Shaping a nanobody against 16S rRNA aminocarboxypropyltransferase

The nanobody covers a surface formed by helices near the target's C-terminus, the tip of the chain and a neighbouring loop. The target is 16S rRNA aminocarboxypropyltransferase from Thermoplasma acidophilum.

Target sequence: MIYIYFIYLKQDDPKKSTMRKLERFGIARRISPGGARDKLMLTRSADTVLSKNDRFIAERSGICVIEGSWNREDTFAGLRFPYGRRLPKLLAANPVNYGKLEKLSSIEAVAAALYIMGFQDDASAILSKYTWGQNFLQLNKNPLDEYREADPEKIPEIENAYF

Starting nanobody: QLQLVESGGGLVQPGGSLRLSCAASGFTFRDYITAWVRQPHGKGLEYIATIYIDSSYKYYSDSVKGRFTISRDNAKNTLYLQMNSLKPEDTAMYYCARLEVGRKSLFGYKGQGTQVTVSS

Folding the sequences together gives this model.
Amino acid sequence: MIYIYFIYLKQDDPKKSTMRKLERFGIARRISPGGARDKLMLTRSADTVLSKNDRFIAERSGICVIEGSWNREDTFAGLRFPYGRRLPKLLAANPVNYGKLEKLSSIEAVAAALYIMGFQDDASAILSKYTWGQNFLQLNKNPLDEYREADPEKIPEIENAYF
Amino acid sequence: QLQLVESGGGLVQPGGSLRLSCAASGFTFRDYITAWVRQPHGKGLEYIATIYIDSSYKYYSDSVKGRFTISRDNAKNTLYLQMNSLKPEDTAMYYCARLEVGRKSLFGYKGQGTQVTVSS
């Protein structure tokens, strides 16, 4: 299993945290922002799109998300994530944002990254903690498969073909 | 091989009710989000109701909310739409669909449809 980490920002409703659920199952680990510098960081503000080539960072150091501001841009002004990546466009399957482009829950974001990097079994395993989670990979299978096979420079073309 | 077969359409008076069924075969029905989509004559497709694999979440368009109920029976590979308080504007061809993202499309497969006509 690829190591999964998260930086937890306080939320209005902690029961909606998908990363805290994974933490309770022992699958994800909460860390400080300082501990995340070597991690593959999923953030919407990153210039680099996630691609299959990022698997080596994930295997070495794990993957990290920031939870509590996923529906907002990252707010850590002055904190740099040298391995920051944005996800290619996908539709959310979580009940709150069903069918909305780029409104993924944190667990959907981690699962998409794992799938694109070639860790499809890990993606399925974490999503199995939610009954709706299986449908995220099914709903997005076509673009996810193309993103997984693509060189990074082709990903914008794939996004435009689907969205 | 893959089949979605709608049934239960027909002619009904305004205020009446119909129950649509969709029999699925050739794929693992319980693994897919499914929906009812309708097409009024000469108009585009309208996604009217969606149901998650375990029925834990249901979406309805504003045009049918409160009048239509989507349900599914995973043991019988069947999707249902209960339509109450039918109006003339509900007249359309009704399709069940397996939802997945495709190029310029949100569904991969739909059935041949069943006609619903609401008329005095």

Residues are numbered sequentially along each chain, without an antibody numbering scheme. All structures and binding effects here are computed, and only experiments could confirm them. Each variant is made from and compared with the working design, the best one so far. Swaps are always in the binder.

1. Q: What does Y52G, in the CDR2 loop, do? A: It gives a far poorer predicted binder. Binder Y52 lies against target Y98 and W132 and hydrogen-bonds to the backbone of target A93. Glycine has no side chain for either job, which probably explains why no reliable binding mode emerges. Y52 stays.

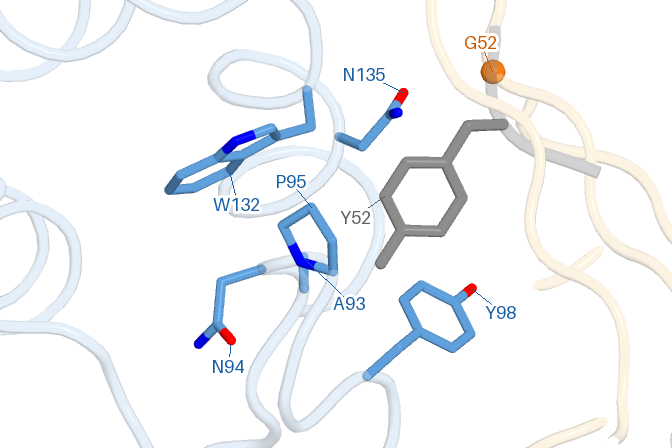
Y52G near target A93, P95, Y98 and W132, with the old side chain gray, the new one orange and target residues blue. These views use one predicted model apiece and draw its polar contacts as dashes; the text follows the consensus of the predictions, so the two can differ.

2. Q: How does K104W, in CDR3, fare? A: It is predicted to bind much worse. The lysine only grazes target N160, A161 and Y162, yet with tryptophan the binder cannot be placed with confidence. Such light contacts do not explain the loss, though the rigid ring may be hard to accommodate. The swap is dropped.

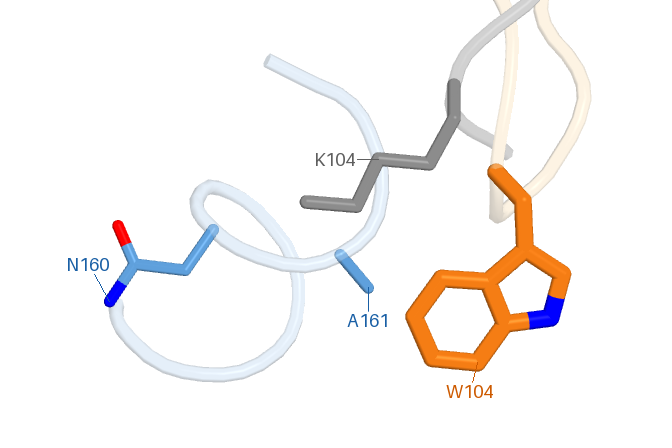
K104W beside target N160 and A161.

3. Q: What follows from D54H in CDR2? A: The swap is expected to reduce affinity. The aspartate touches target T131 and forms a hydrogen bond with it. The larger histidine may not reproduce that geometry, but its complex is too uncertain to tell. D54 remains.

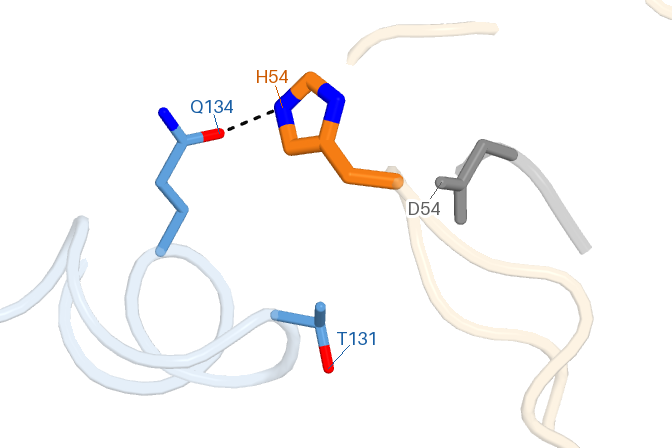
D54H near target T131 and Q134, with the old binder overlaid on the new pose.

4. Q: And E100H, the same ring in CDR3? A: This variant is expected to be a weaker binder and is set aside. The glutamate makes only glancing contact with target Q138, L139 and N142, and the histidine version has no dependable placement, so the contacts leave the cause open.

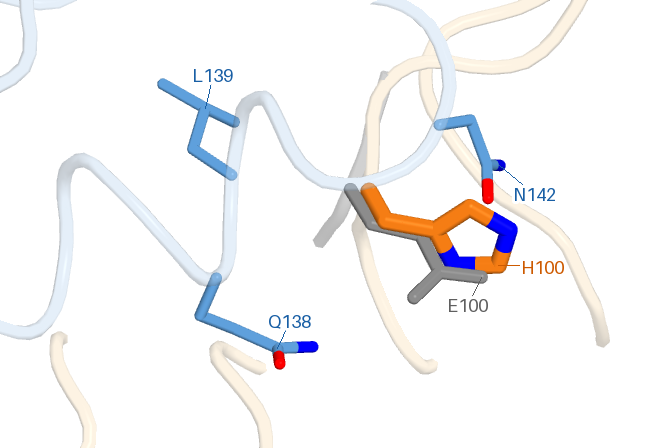
E100H beside target Q138, L139 and N142.

5. Q: What happens with Y52M? A: It is predicted to bind far worse, and the modelled complex becomes unreliable. Methionine is hydrophobic but flexible, and it lacks the flat face that tyrosine presumably offers target Y98 and W132. The working design is unchanged.

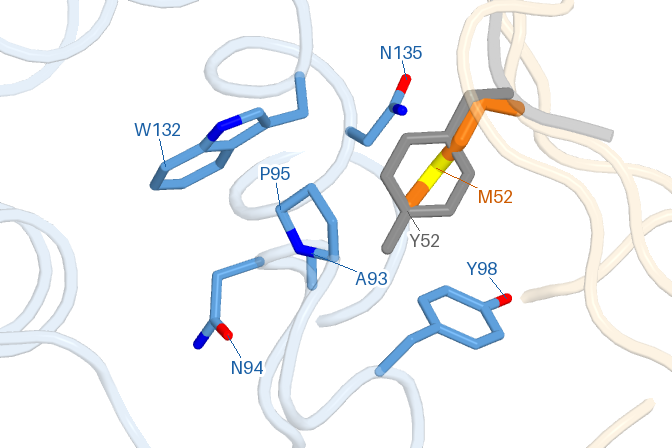
Y52M among target A93, P95, Y98 and W132.

6. Q: What is the effect of V101W in CDR3? A: A much weaker binder is expected. The valine nestles among target L91, L139, P143 and F163, while its backbone hydrogen-bonds to target L139 and N142. Tryptophan is probably too large for this hydrophobic pocket, and no convincing fit is found. V101 stays.

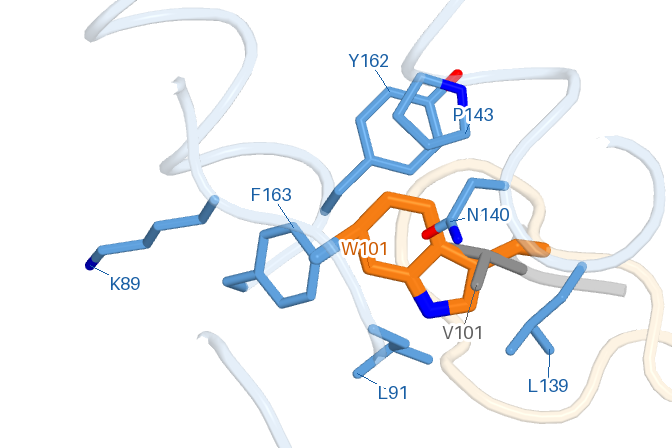
V101W among target L91, L139, P143 and F163.

7. Q: How does L106R, later in CDR3, compare? A: It is predicted to bind about as well and is not kept. The leucine merely brushes target L91 and L139, and arginine makes no lasting contact, suggesting a peripheral position. Elsewhere, binder Y59 and K104 gain hydrogen bonds while binder Y57 leaves target Y98, with no net benefit.

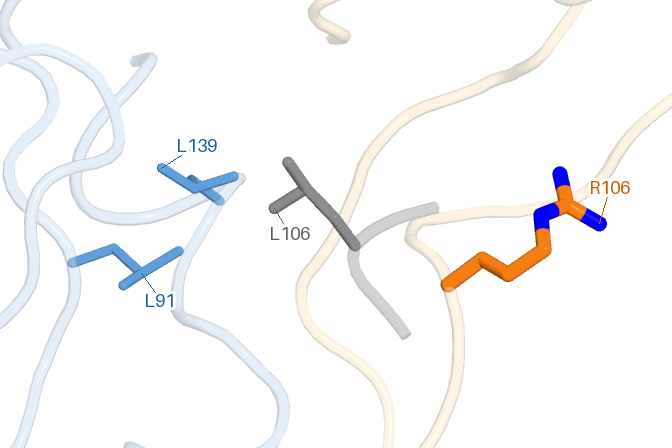
L106R near target L91 and L139.

8. Q: What comes of Y52L? A: It is a far poorer predicted binder, with no trustworthy position on the target, and is discarded. Branched leucine apparently cannot replace the ring against target Y98 and W132, so hydrophobicity alone seems insufficient here.

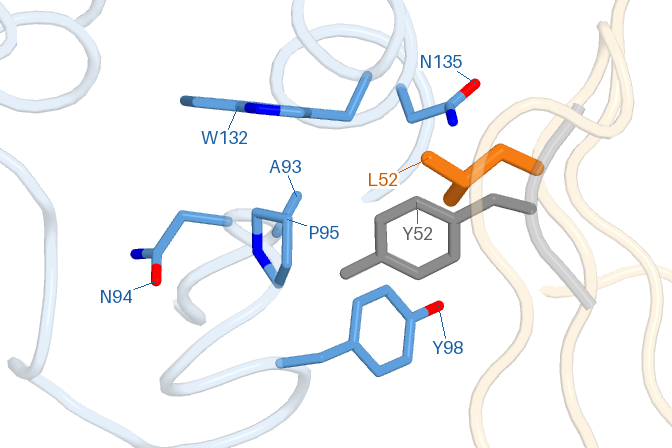
Y52L among target A93, P95, Y98 and W132.

9. Q: What about Y52F? A: Predicted affinity is essentially unchanged. Phenylalanine loses the hydrogen bond to target A93 but still rests against target Y98 and W132, and also meets target N135, while neighbouring contacts rearrange. Taken with the other swaps here, this suggests that the aromatic ring matters more than the hydroxyl. The working design keeps Y52.

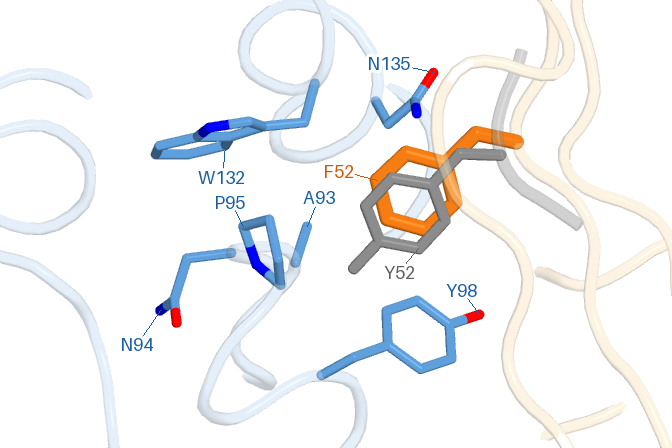
Y52F among target A93, Y98, W132 and N135.

10. Q: What does I33S, in CDR1, change? A: The variant is predicted to bind worse. The isoleucine leans on target N135, and its backbone hydrogen-bonds to target Q138. Small, polar serine probably supplies too little packing surface, although its own contacts cannot be read with confidence. I33 is retained.

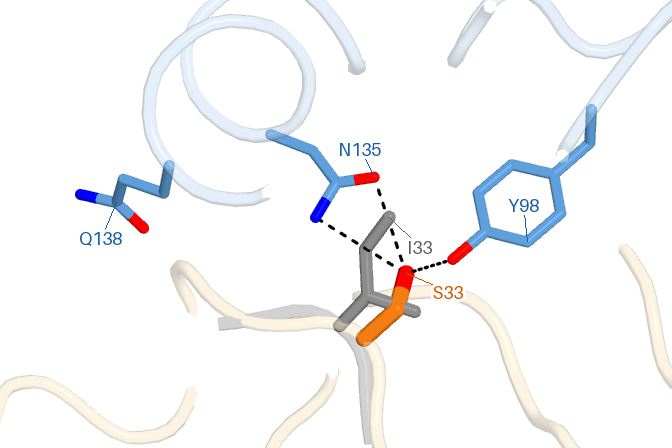
I33S near target Y98, N135 and Q138.

11. Q: How does V101P turn out? A: It is expected to reduce affinity sharply, and no credible complex results. Proline is close to valine in size but lacks a backbone NH and restricts the loop. It may therefore disrupt the backbone pairing with target L139 as well as the pocket fit. The swap is dropped.

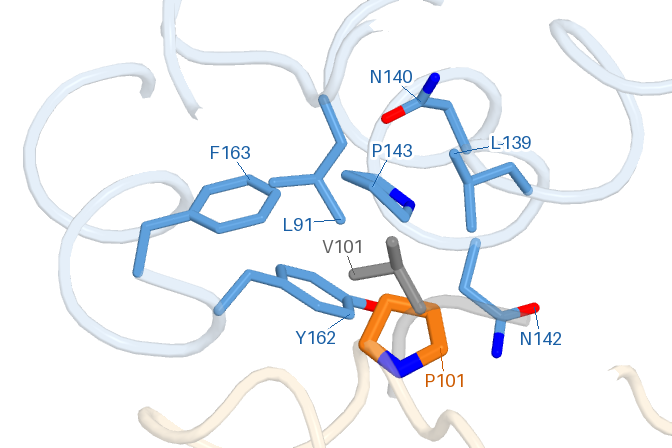
V101P among target L91, L139, N142 and P143.

12. Q: What is the result of R103F in CDR3? A: It is a better predicted binder and becomes the working design. Phenylalanine gives up the arginine's salt bridge to target E146 but keeps the packing against target A161 and Y162. Binder K104 gains backbone hydrogen bonds to those same residues, and binder I33 reaches target L139. A better-seated loop may outweigh the lost charge pair.

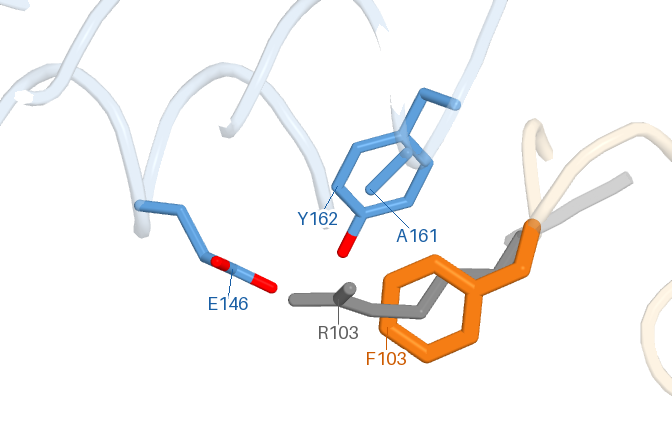
R103F beside target E146, A161 and Y162.

13. Q: What does V101A do on this background? A: It is predicted to bind far worse and is rejected. The valine now also touches target Y162, alongside L91, L139, P143 and F163. Alanine's lone methyl group probably leaves that pocket underfilled, and the binder's placement becomes uncertain.

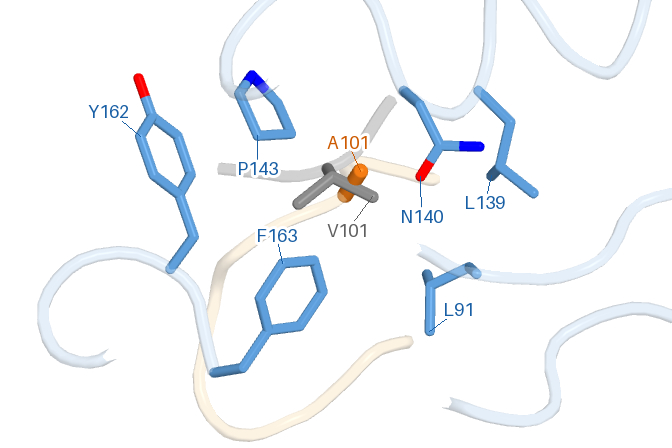
V101A among target L91, L139, P143, Y162 and F163.

14. Q: How does Y59F, on the strand leaving CDR2, fare? A: It is expected to enhance affinity greatly and joins R103F in the working design. Tyrosine contacts target Y98, whereas phenylalanine lies against both target P95 and Y98. Binder Y57 also shifts from target Y98 to W132. Removing the hydroxyl plausibly lets these rings settle onto a largely nonpolar patch.

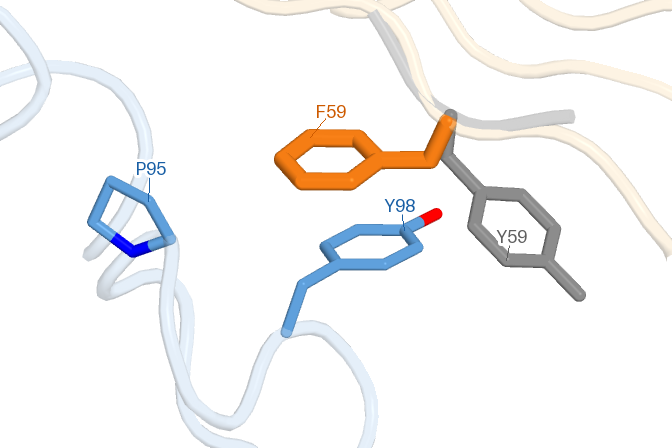
Y59F beside target P95 and Y98.

15. Q: What happens with S56L in CDR2? A: The variant is expected to bind about equally well, so S56 stays. Leucine presses against target T131, which serine only skims. Binder Y57 gains a hydrogen bond to that threonine, and binder L99 meets target Y98. The added contacts bring no clear predicted gain.

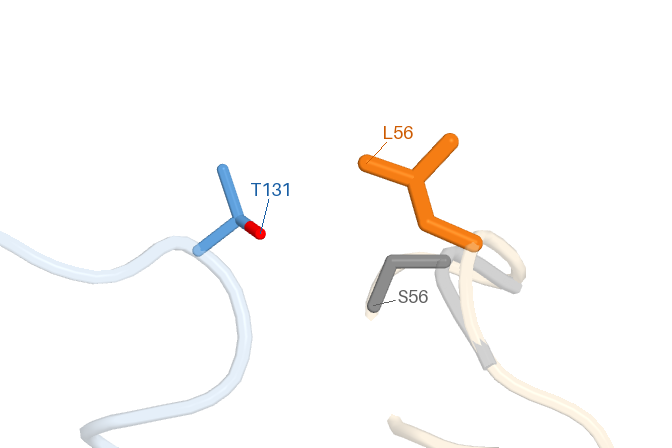
S56L beside target T131.

16. Q: What is the effect of E100P? A: The result is a far poorer predicted binder, which is not kept. The glutamate hardly engages target Q138, L139 or N142, and the proline variant finds no reliable orientation. Proline may distort the backbone between binder L99 and V101, both of which hydrogen-bond to the target.

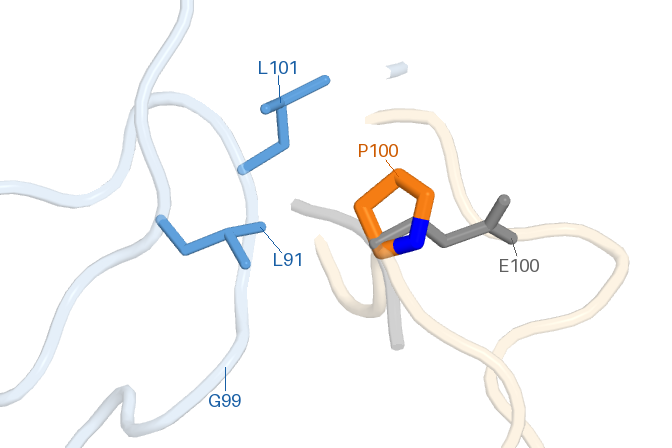
E100P near target L91, G99 and L101, with the old binder overlaid on the new pose.

17. Q: What follows from S55G in CDR2? A: It is predicted to bind slightly better and is carried forward with Y59F/R103F. Neither serine nor glycine holds a steady contact with the target, so contacts do not explain the small gain. Glycine may ease the turn of the loop.

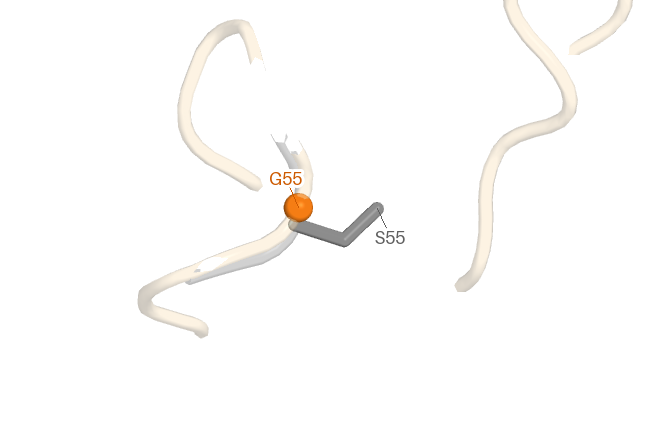
S55G, with no target residue close enough to be drawn.

18. Q: How does Y57W, also in CDR2, compare? A: It is expected to be a much weaker binder, and Y57 remains. Tryptophan keeps the contacts with target P95 and W132 and adds a hydrogen bond to target T131, so local contacts do not explain the drop. Binder I53 and K104 gain packing, but binder T50 loses its hydrogen bond to target Y98, and binder Y32 and Y52 lose packing on target Q138 and A93, respectively. The larger ring may shift the wider interface.

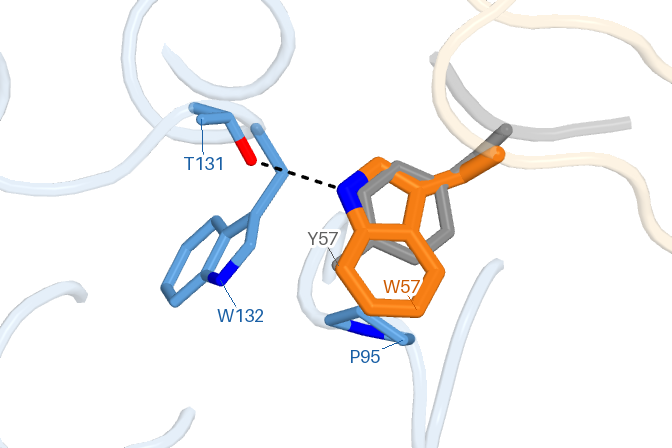
Y57W beside target P95, T131 and W132.

The best design overall is S55G/Y59F/R103F. It is predicted to bind far better than the starting nanobody, and its interface is modelled with confidence.

Final sequence: QLQLVESGGGLVQPGGSLRLSCAASGFTFRDYITAWVRQPHGKGLEYIATIYIDGSYKFYSDSVKGRFTISRDNAKNTLYLQMNSLKPEDTAMYYCARLEVGFKSLFGYKGQGTQVTVSS

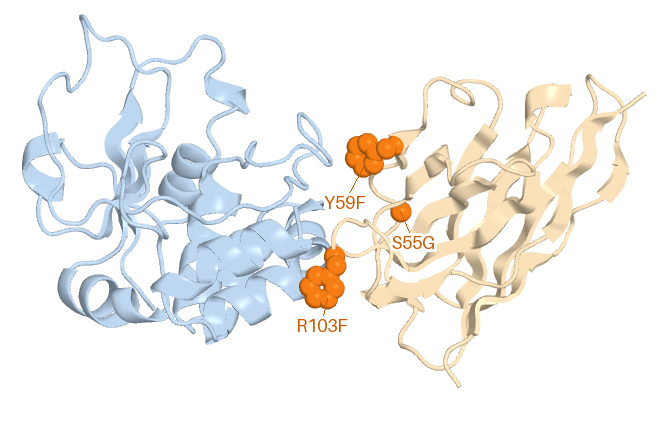
The whole final complex, with the target pale blue, the binder pale orange and the S55G/Y59F/R103F positions as orange spheres.

The predictions favor a binder that covers two largely hydrophobic patches on this target. At target P95, Y98 and W132, they favor aromatic rings on the binder: tyrosine or phenylalanine at 52, tyrosine over tryptophan at 57, and phenylalanine over tyrosine at 59. In the pocket lined by target L91, L139, P143, Y162 and F163, they favor valine at binder 101, with phenylalanine at 103 packing alongside. Binder I33 covers the helix between the patches, and the backbones of binder I33, L99, V101 and K104 add hydrogen bonds. Glycine at binder 55 offers a slight predicted benefit.

The predictions disfavor nonaromatic residues at binder 52, a much larger or smaller side chain at 101, proline at 100 or 101, serine at 33 and histidine at 54. They also favor keeping binder E100 and K104, where every replacement tried lowers predicted affinity even though both start with only faint target contact.